# Side-chain replacements in a minibinder against Blc

The target was the bacterial outer membrane lipoprotein Blc.

Target sequence: MAQADYLPHQTVEGEQPLPPVAQLDVERYLGTWNQLAAIPQIFTLQCARNVQAQYGLIDATAISVINTCQTWLRRTSRIEGFALVLDTETNAQLRVEFPSVPFSAGEEVNYVVTYIDEDYTWALVGDPERSSGFVLARDKHFSREQWQEVRQIVEARGYNSWRFWTTPTTGGKPVSLPLSIF

Starting binder sequence: MKLDIKFEKDQGNRITLEDGSVIDHIVDKSKKTITLIEKDPDGNEVTMVYDKDGNPTITRKKK

Folding the sequences together gives this model.
Amino acid sequence: MAQADYLPHQTVEGEQPLPPVAQLDVERYLGTWNQLAAIPQIFTLQCARNVQAQYGLIDATAISVINTCQTWLRRTSRIEGFALVLDTETNAQLRVEFPSVPFSAGEEVNYVVTYIDEDYTWALVGDPERSSGFVLARDKHFSREQWQEVRQIVEARGYNSWRFWTTPTTGGKPVSLPLSIF
Amino acid sequence: MKLDIKFEKDQGNRITLEDGSVIDHIVDKSKKTITLIEKDPDGNEVTMVYDKDGNPTITRKKK
């Protein structure tokens, strides 16, 4: 059970829906992203390392999604899906579906880009209720200062940073560490 | 690492990889455990059991 912490600066996750960025440039968002940190989920436990998302354009409001990772026996897991842009004012509130996953279909936003830097080098993504969250980057590593910035932004968006763990990545962090230590 | 999962019912899911590897995810509501079992076509196997506190136990079996 998530209880409010006495320490105000660490505290209760936000009660307002996770806000999107004001505008997302979809074409600049396409291509390959490395997941460098995330809130662990059951459906990603097969992924030991090297979690990537590949986004391509299907049409004006639809994006192809290919998620890959290396498993614990060093095999490739690959899942294909699509994302529908549901909020064309921001382009940052999407519905992602994977047809191979049971009960994936729906019409509600489940993918919110809540931060992206000016150069599109890294992003914070979650869902409106903050039941999920992940940090995507073009590079496979962050500097110490960048990890500190990532933690601060994760907290500014209303997450408890102890829920995020770094994703083991070849060329990056080799082990999973809680974001709260940065 | 702590998994933030609701243990509402027993569940099972199987993923088959392109190379023929099979991954099972098993949620045990009464024990509050999650088990991942990966088996590749060469007979190698890894089992991961996450307990109620999110601590994994990993067992490997070679062919």

All structures and effects were computed rather than measured, with each outcome reflecting a model's assessment of the predicted interface.

## 1. Binder positions 1, 19 and 38

The variant p.Met1Asp + p.Asp19Asn + p.Glu38Arg ranked far lower than the parent sequence and yielded no reliable pose. In the parent sequence, Met1 lay against target Pro40 and Trp165, Asp19 formed a salt bridge with target Arg75, and Glu38 hydrogen-bonded to target Thr71 and the backbone of Trp72 and Leu73. Any of these could have been disrupted.

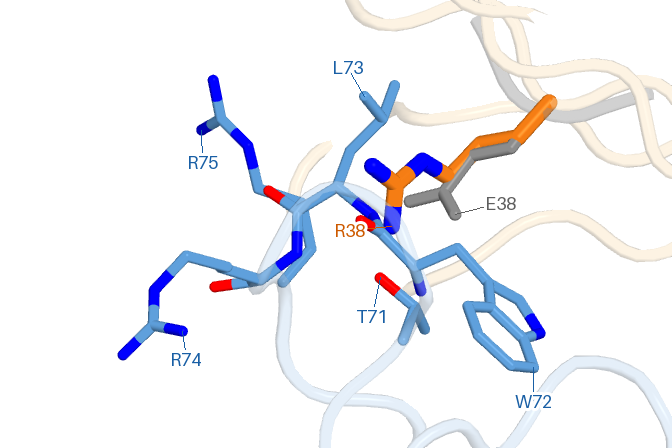
The p.Glu38Arg replacement overlaid on the parent pose near target Thr71 to Arg75, with the old side chain gray, the new one orange and target residues blue. Only one of the repeated predictions is pictured each time, with dashes for its possible hydrogen bonds; the text follows the consensus of the predictions, so the two can differ.

## 2. Binder position 15

The replacement p.Ile15Leu ranked higher and was carried forward. On the first strand, isoleucine had only grazed target Gln46, whereas leucine packed against target Ile79. Moving the side-chain branch outward may have improved the hydrophobic fit, although binder Arg60 lost its hydrogen bond to the target Trp72 backbone.

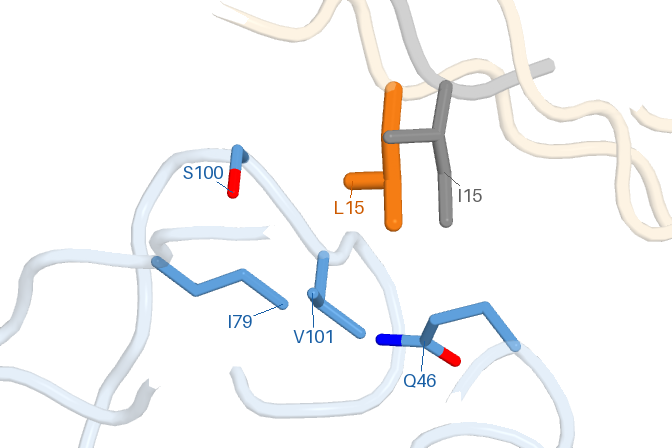
The p.Ile15Leu replacement near target Gln46 and Ile79.

## 3. Binder positions 5, 21 and 38

Together, p.Ile5Ala + p.Ser21Ala + p.Glu38Met were computed to be strongly unfavorable, and the binder could not be placed with confidence. Alanine shortened the side chain that had met target Ile42, and methionine could not reproduce the hydrogen bonds of Glu38. Ser21 had scarcely reached target Arg75.

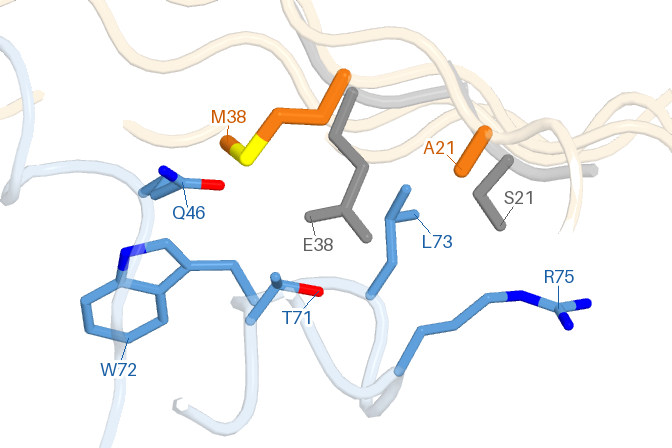
The p.Glu38Met and p.Ser21Ala replacements near target Gln46, Thr71, Trp72, Leu73 and Arg75.

## 4. Binder positions 3, 18 and 47

The combination p.Leu3Tyr + p.Glu18Asp + p.Thr47Ile was expected to hurt. Tyr3 retained leucine's contacts with target Pro40 and Leu45, Asp18 lost a marginal approach to target Arg78, and position 47 made no stable contact before or after. These differences did not clearly explain the decline.

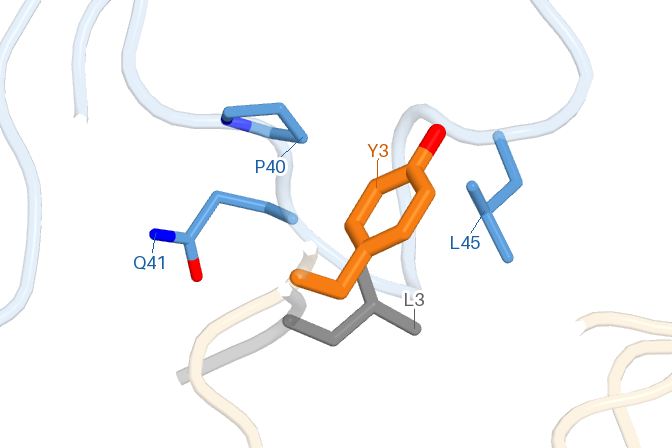
The p.Leu3Tyr replacement near target Pro40, Gln41 and Leu45.

## 5. Binder position 39

With p.Lys39Arg, the ranking was essentially unchanged, and the parent sequence was kept. Both cationic residues merely brushed target Leu73. Binder Leu15 lost its packing against target Ile79, suggesting that this contact was dispensable.

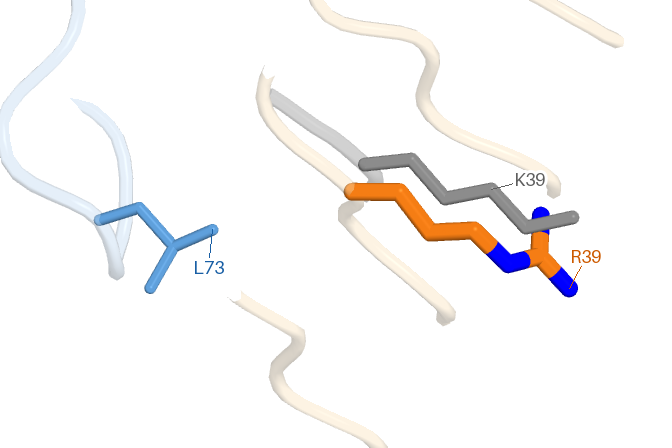
The p.Lys39Arg replacement beside target Leu73.

## 6. Binder positions 25, 38 and 48

The variant p.His25Leu + p.Glu38Arg + p.Met48Val ranked far lower and adopted a different pose. Position 25 moved from target Ile42 and Gln46 to Trp72, while position 48 left Trp72 for Ile42 and Phe43. Arg38 lay against target Ile42 without glutamate's hydrogen bonds, whose loss may have unseated the binder.

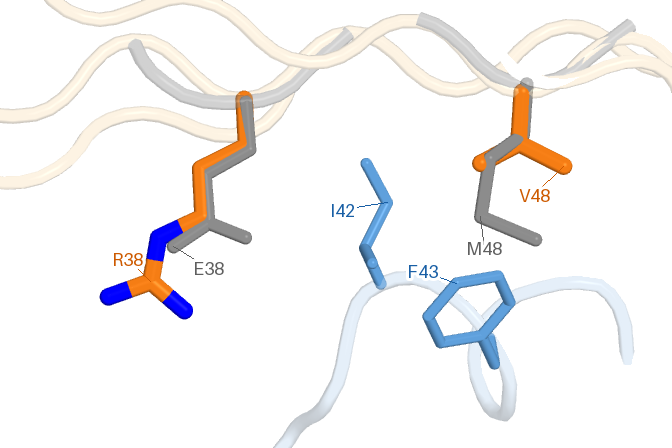
The p.Glu38Arg and p.Met48Val replacements near target Ile42 and Phe43, with the old binder overlaid on the new pose.

## 7. Binder positions 1, 17 and 23

A large unfavorable effect was computed for p.Met1Ala + p.Leu17Asp + p.Ile23Glu, with no dependable pose. Alanine removed most of the side chain facing target Pro40 and Trp165. Leu17 and Ile23 had packed against target Ser77 and Gln46, respectively, where carboxylates may have been costly to strip of water.

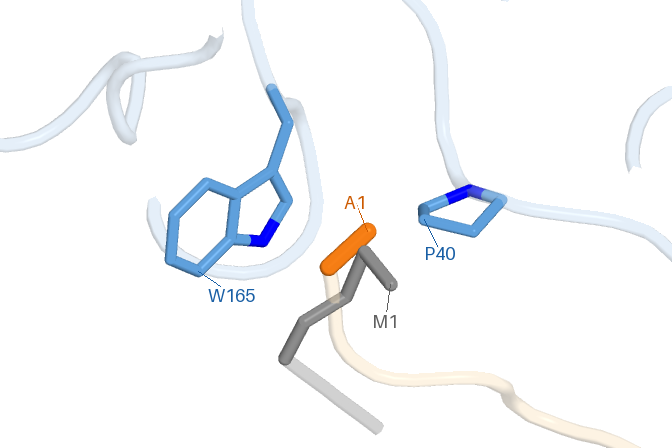
The p.Met1Ala replacement overlaid on the parent pose near target Pro40 and Trp165.

## 8. Binder positions 3, 17 and 27

The replacements p.Leu3Tyr + p.Leu17Phe + p.Val27Ala were expected to hurt considerably, and the pose was uncertain. Aromatic rings might have crowded the sites that the leucines occupied at target Pro40, Leu45 and Ser77, while alanine offered less surface than Val27 to target Ile42.

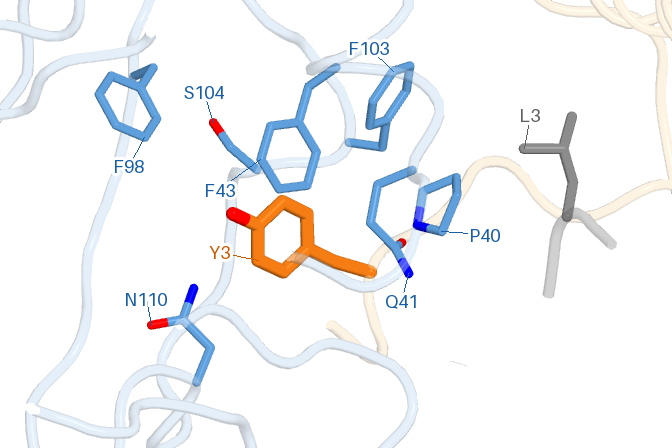
The p.Leu3Tyr replacement overlaid on the parent pose near target Pro40, Gln41, Phe43 and Phe103.

## 9. Binder position 44

On its own, p.Asn44Met ranked lower. Both side chains packed against target Leu73 from the fourth strand, so the contacts left the result unexplained. A hydrophobic neighbor did not guarantee that a more hydrophobic residue would help.

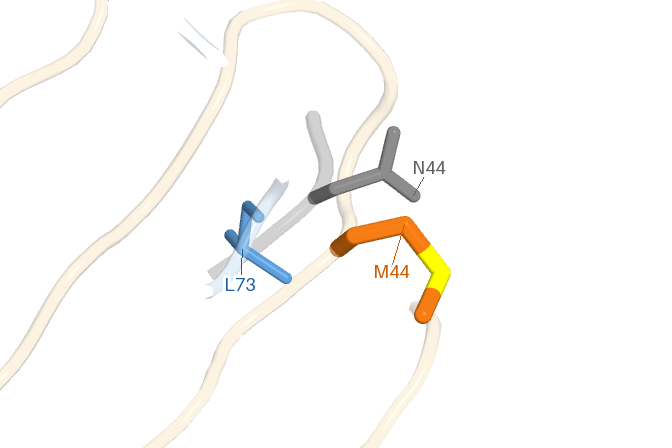
The p.Asn44Met replacement beside target Leu73.

## 10. Binder positions 19, 27 and 41

The variant p.Asp19Ala + p.Val27Ala + p.Pro41Leu was computed to be highly unfavorable. The pose shifted, and none of the new residues held a target contact. Salt bridges from Asp19 and Asp42 to target Arg75 disappeared, as did Val27's packing against target Ile42. New contacts through binder Ile23, His25 and Val46 apparently could not compensate.

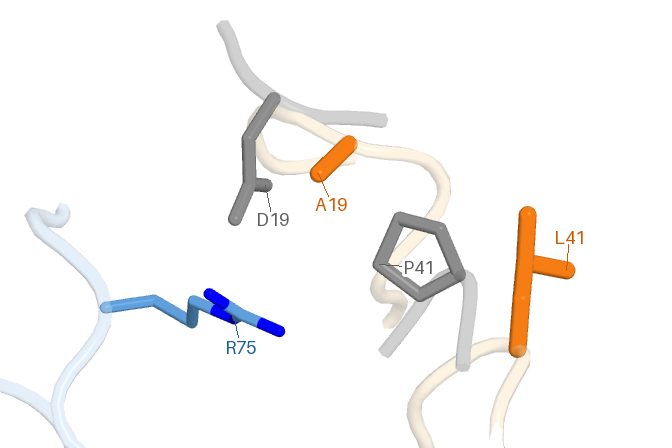
The p.Asp19Ala and p.Pro41Leu replacements near target Arg75.

## 11. Binder positions 18, 25 and 55

The set p.Glu18Asp + p.His25Leu + p.Asn55Asp was computed to be roughly neutral and was not retained. Leu25 preserved packing against target Ile42 but lacked histidine's hydrogen bond to target Gln46, which therefore seemed nonessential. Position 18 still skimmed target Arg78, and position 55 stayed off the interface.

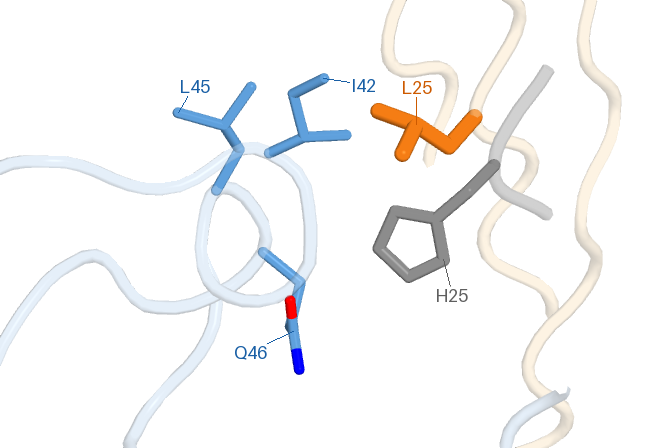
The p.His25Leu replacement near target Ile42, Leu45 and Gln46.

## 12. Binder positions 11, 13 and 36

The variant p.Gln11Met + p.Asn13His + p.Leu36Met ranked higher and became the parent sequence. Where glutamine had hardly reached target Phe103, Met11 packed against both Phe43 and Phe103. His13 kept asparagine's contact with target Pro102, adding Phe43 and a hydrogen bond to the Ser100 backbone. Met36 retained target Leu45 and Gln46 and also reached Trp72, as did binder Val46. Fuller coverage of aromatic residues probably contributed, though no replacement was tested alone.

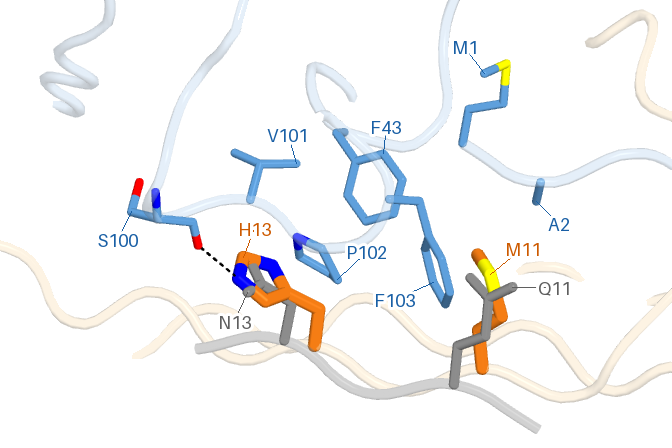
The p.Asn13His and p.Gln11Met replacements near target Phe43 and Ser100 to Phe103.

## 13. Binder positions 12, 34 and 58

The combination p.Gly12Tyr + p.Ile34Val + p.Ile58Met was expected to help and was carried forward. Position 12 remained without stable target contact, and Val34 preserved packing against target Ile42. On the fifth strand, Met58 reached target Trp72, which isoleucine had not, while binder Met48 largely withdrew. Flexible methionine may have fitted the indole ring well, but its contribution was not isolated.

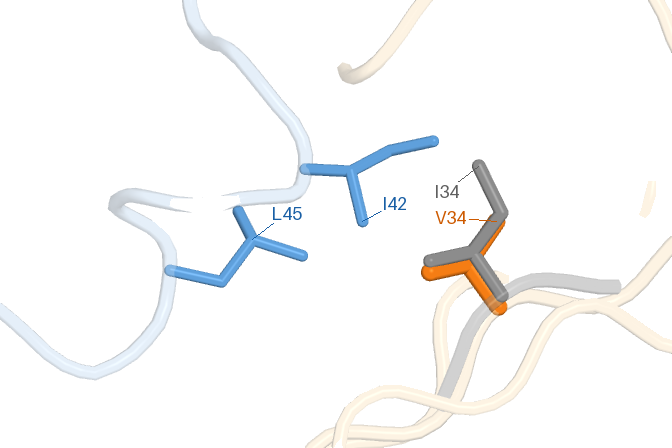
The p.Ile34Val replacement near target Ile42 and Leu45.

## 14. Binder positions 38, 44 and 60

A lower rank followed p.Glu38Ala + p.Asn44Phe + p.Arg60Lys. Ala38 lacked glutamate's hydrogen bonds and only grazed target Leu73, against which Phe44 packed as asparagine had. Lys60 lost arginine's faint contacts with target Trp72 and Leu73, and binder Met36 also left Trp72. The missing hydrogen bonds were a plausible cause, although position 44 had already proved sensitive.

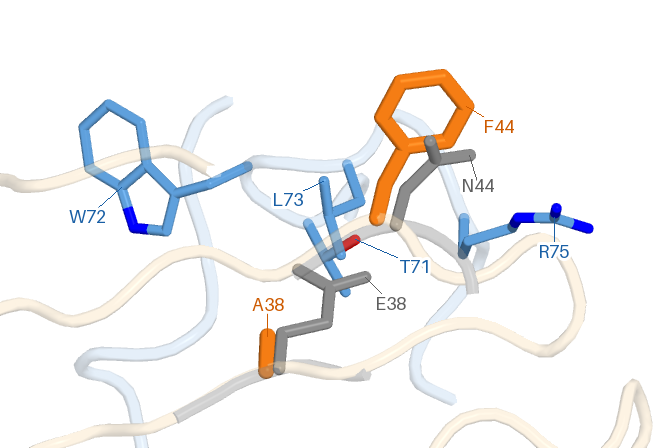
The p.Glu38Ala and p.Asn44Phe replacements near target Thr71, Trp72, Leu73 and Arg75.

## 15. Binder positions 5, 39 and 48

The variant p.Ile5Val + p.Lys39Ile + p.Met48Leu ranked about level with the parent sequence, which was kept. Val5 still met target Ile42, now joined by binder Val27, and position 39 held no steady contact. Leu48 packed more fully against target Trp72, whose backbone regained a hydrogen bond from binder Arg60.

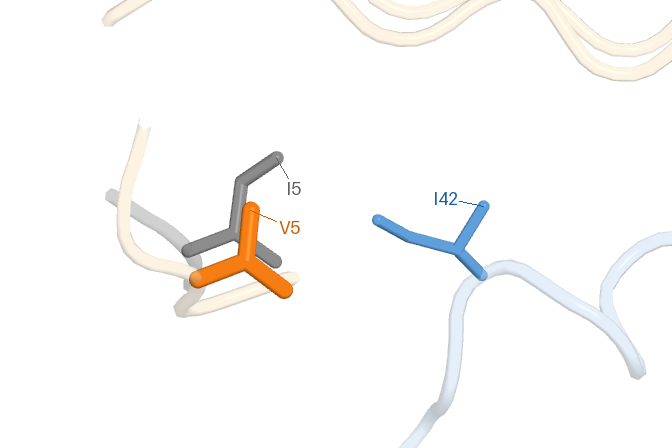
The p.Ile5Val replacement beside target Ile42.

## 16. Binder position 48

Alone, p.Met48Leu was expected to make little difference and was not adopted. Packing against target Trp72 and the hydrogen bond from binder Arg60 both returned. Binder Met36, Val46 and Met58 may already have covered this tryptophan adequately.

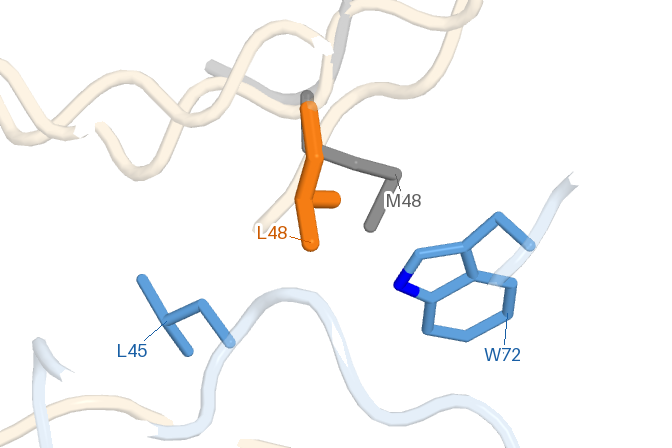
The p.Met48Leu replacement near target Leu45 and Trp72.

## The resulting design

The best design, variant 13, ranked far higher than the starting binder and had a confidently predicted interface. It carried p.Gln11Met + p.Gly12Tyr + p.Asn13His + p.Ile15Leu + p.Ile34Val + p.Leu36Met + p.Ile58Met.

Final binder sequence: MKLDIKFEKDMYHRLTLEDGSVIDHIVDKSKKTVTMIEKDPDGNEVTMVYDKDGNPTMTRKKK

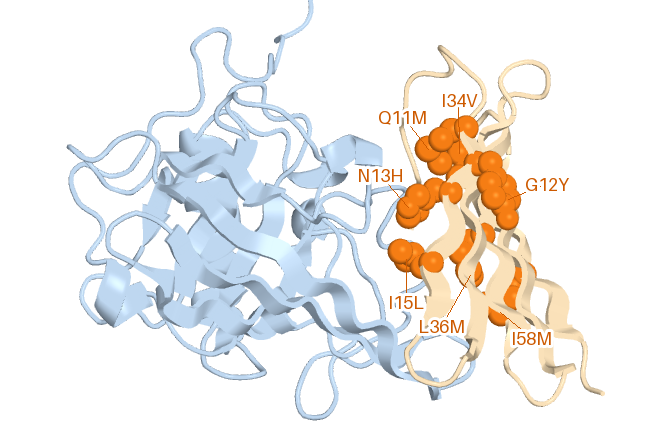
The final complex, with the target pale blue, the binder pale orange and side chains differing from the start as orange spheres.

The predictions favored nonpolar side chains over the target's Pro40 to Leu45 loop, supplied by binder Met1, Leu3, Ile5, Met11 and Val34. They also favored designs with His13 beside target Phe43 and Ser100, methionines at 36 and 58 against target Trp72, and leucine over isoleucine at 15. Polar anchoring came from binder Glu38, hydrogen-bonded to target Thr71 to Leu73, and from Asp19, Asp40 and Asp42, paired with target Arg75.

Every variant that replaced Glu38 or Asp19, introduced Tyr3, shortened Val27 or altered Met1 or Leu17 ranked lower, though each also carried other replacements. The predictions thus favored avoiding those changes, along with bulky hydrophobic residues at 44, where methionine alone was unfavorable.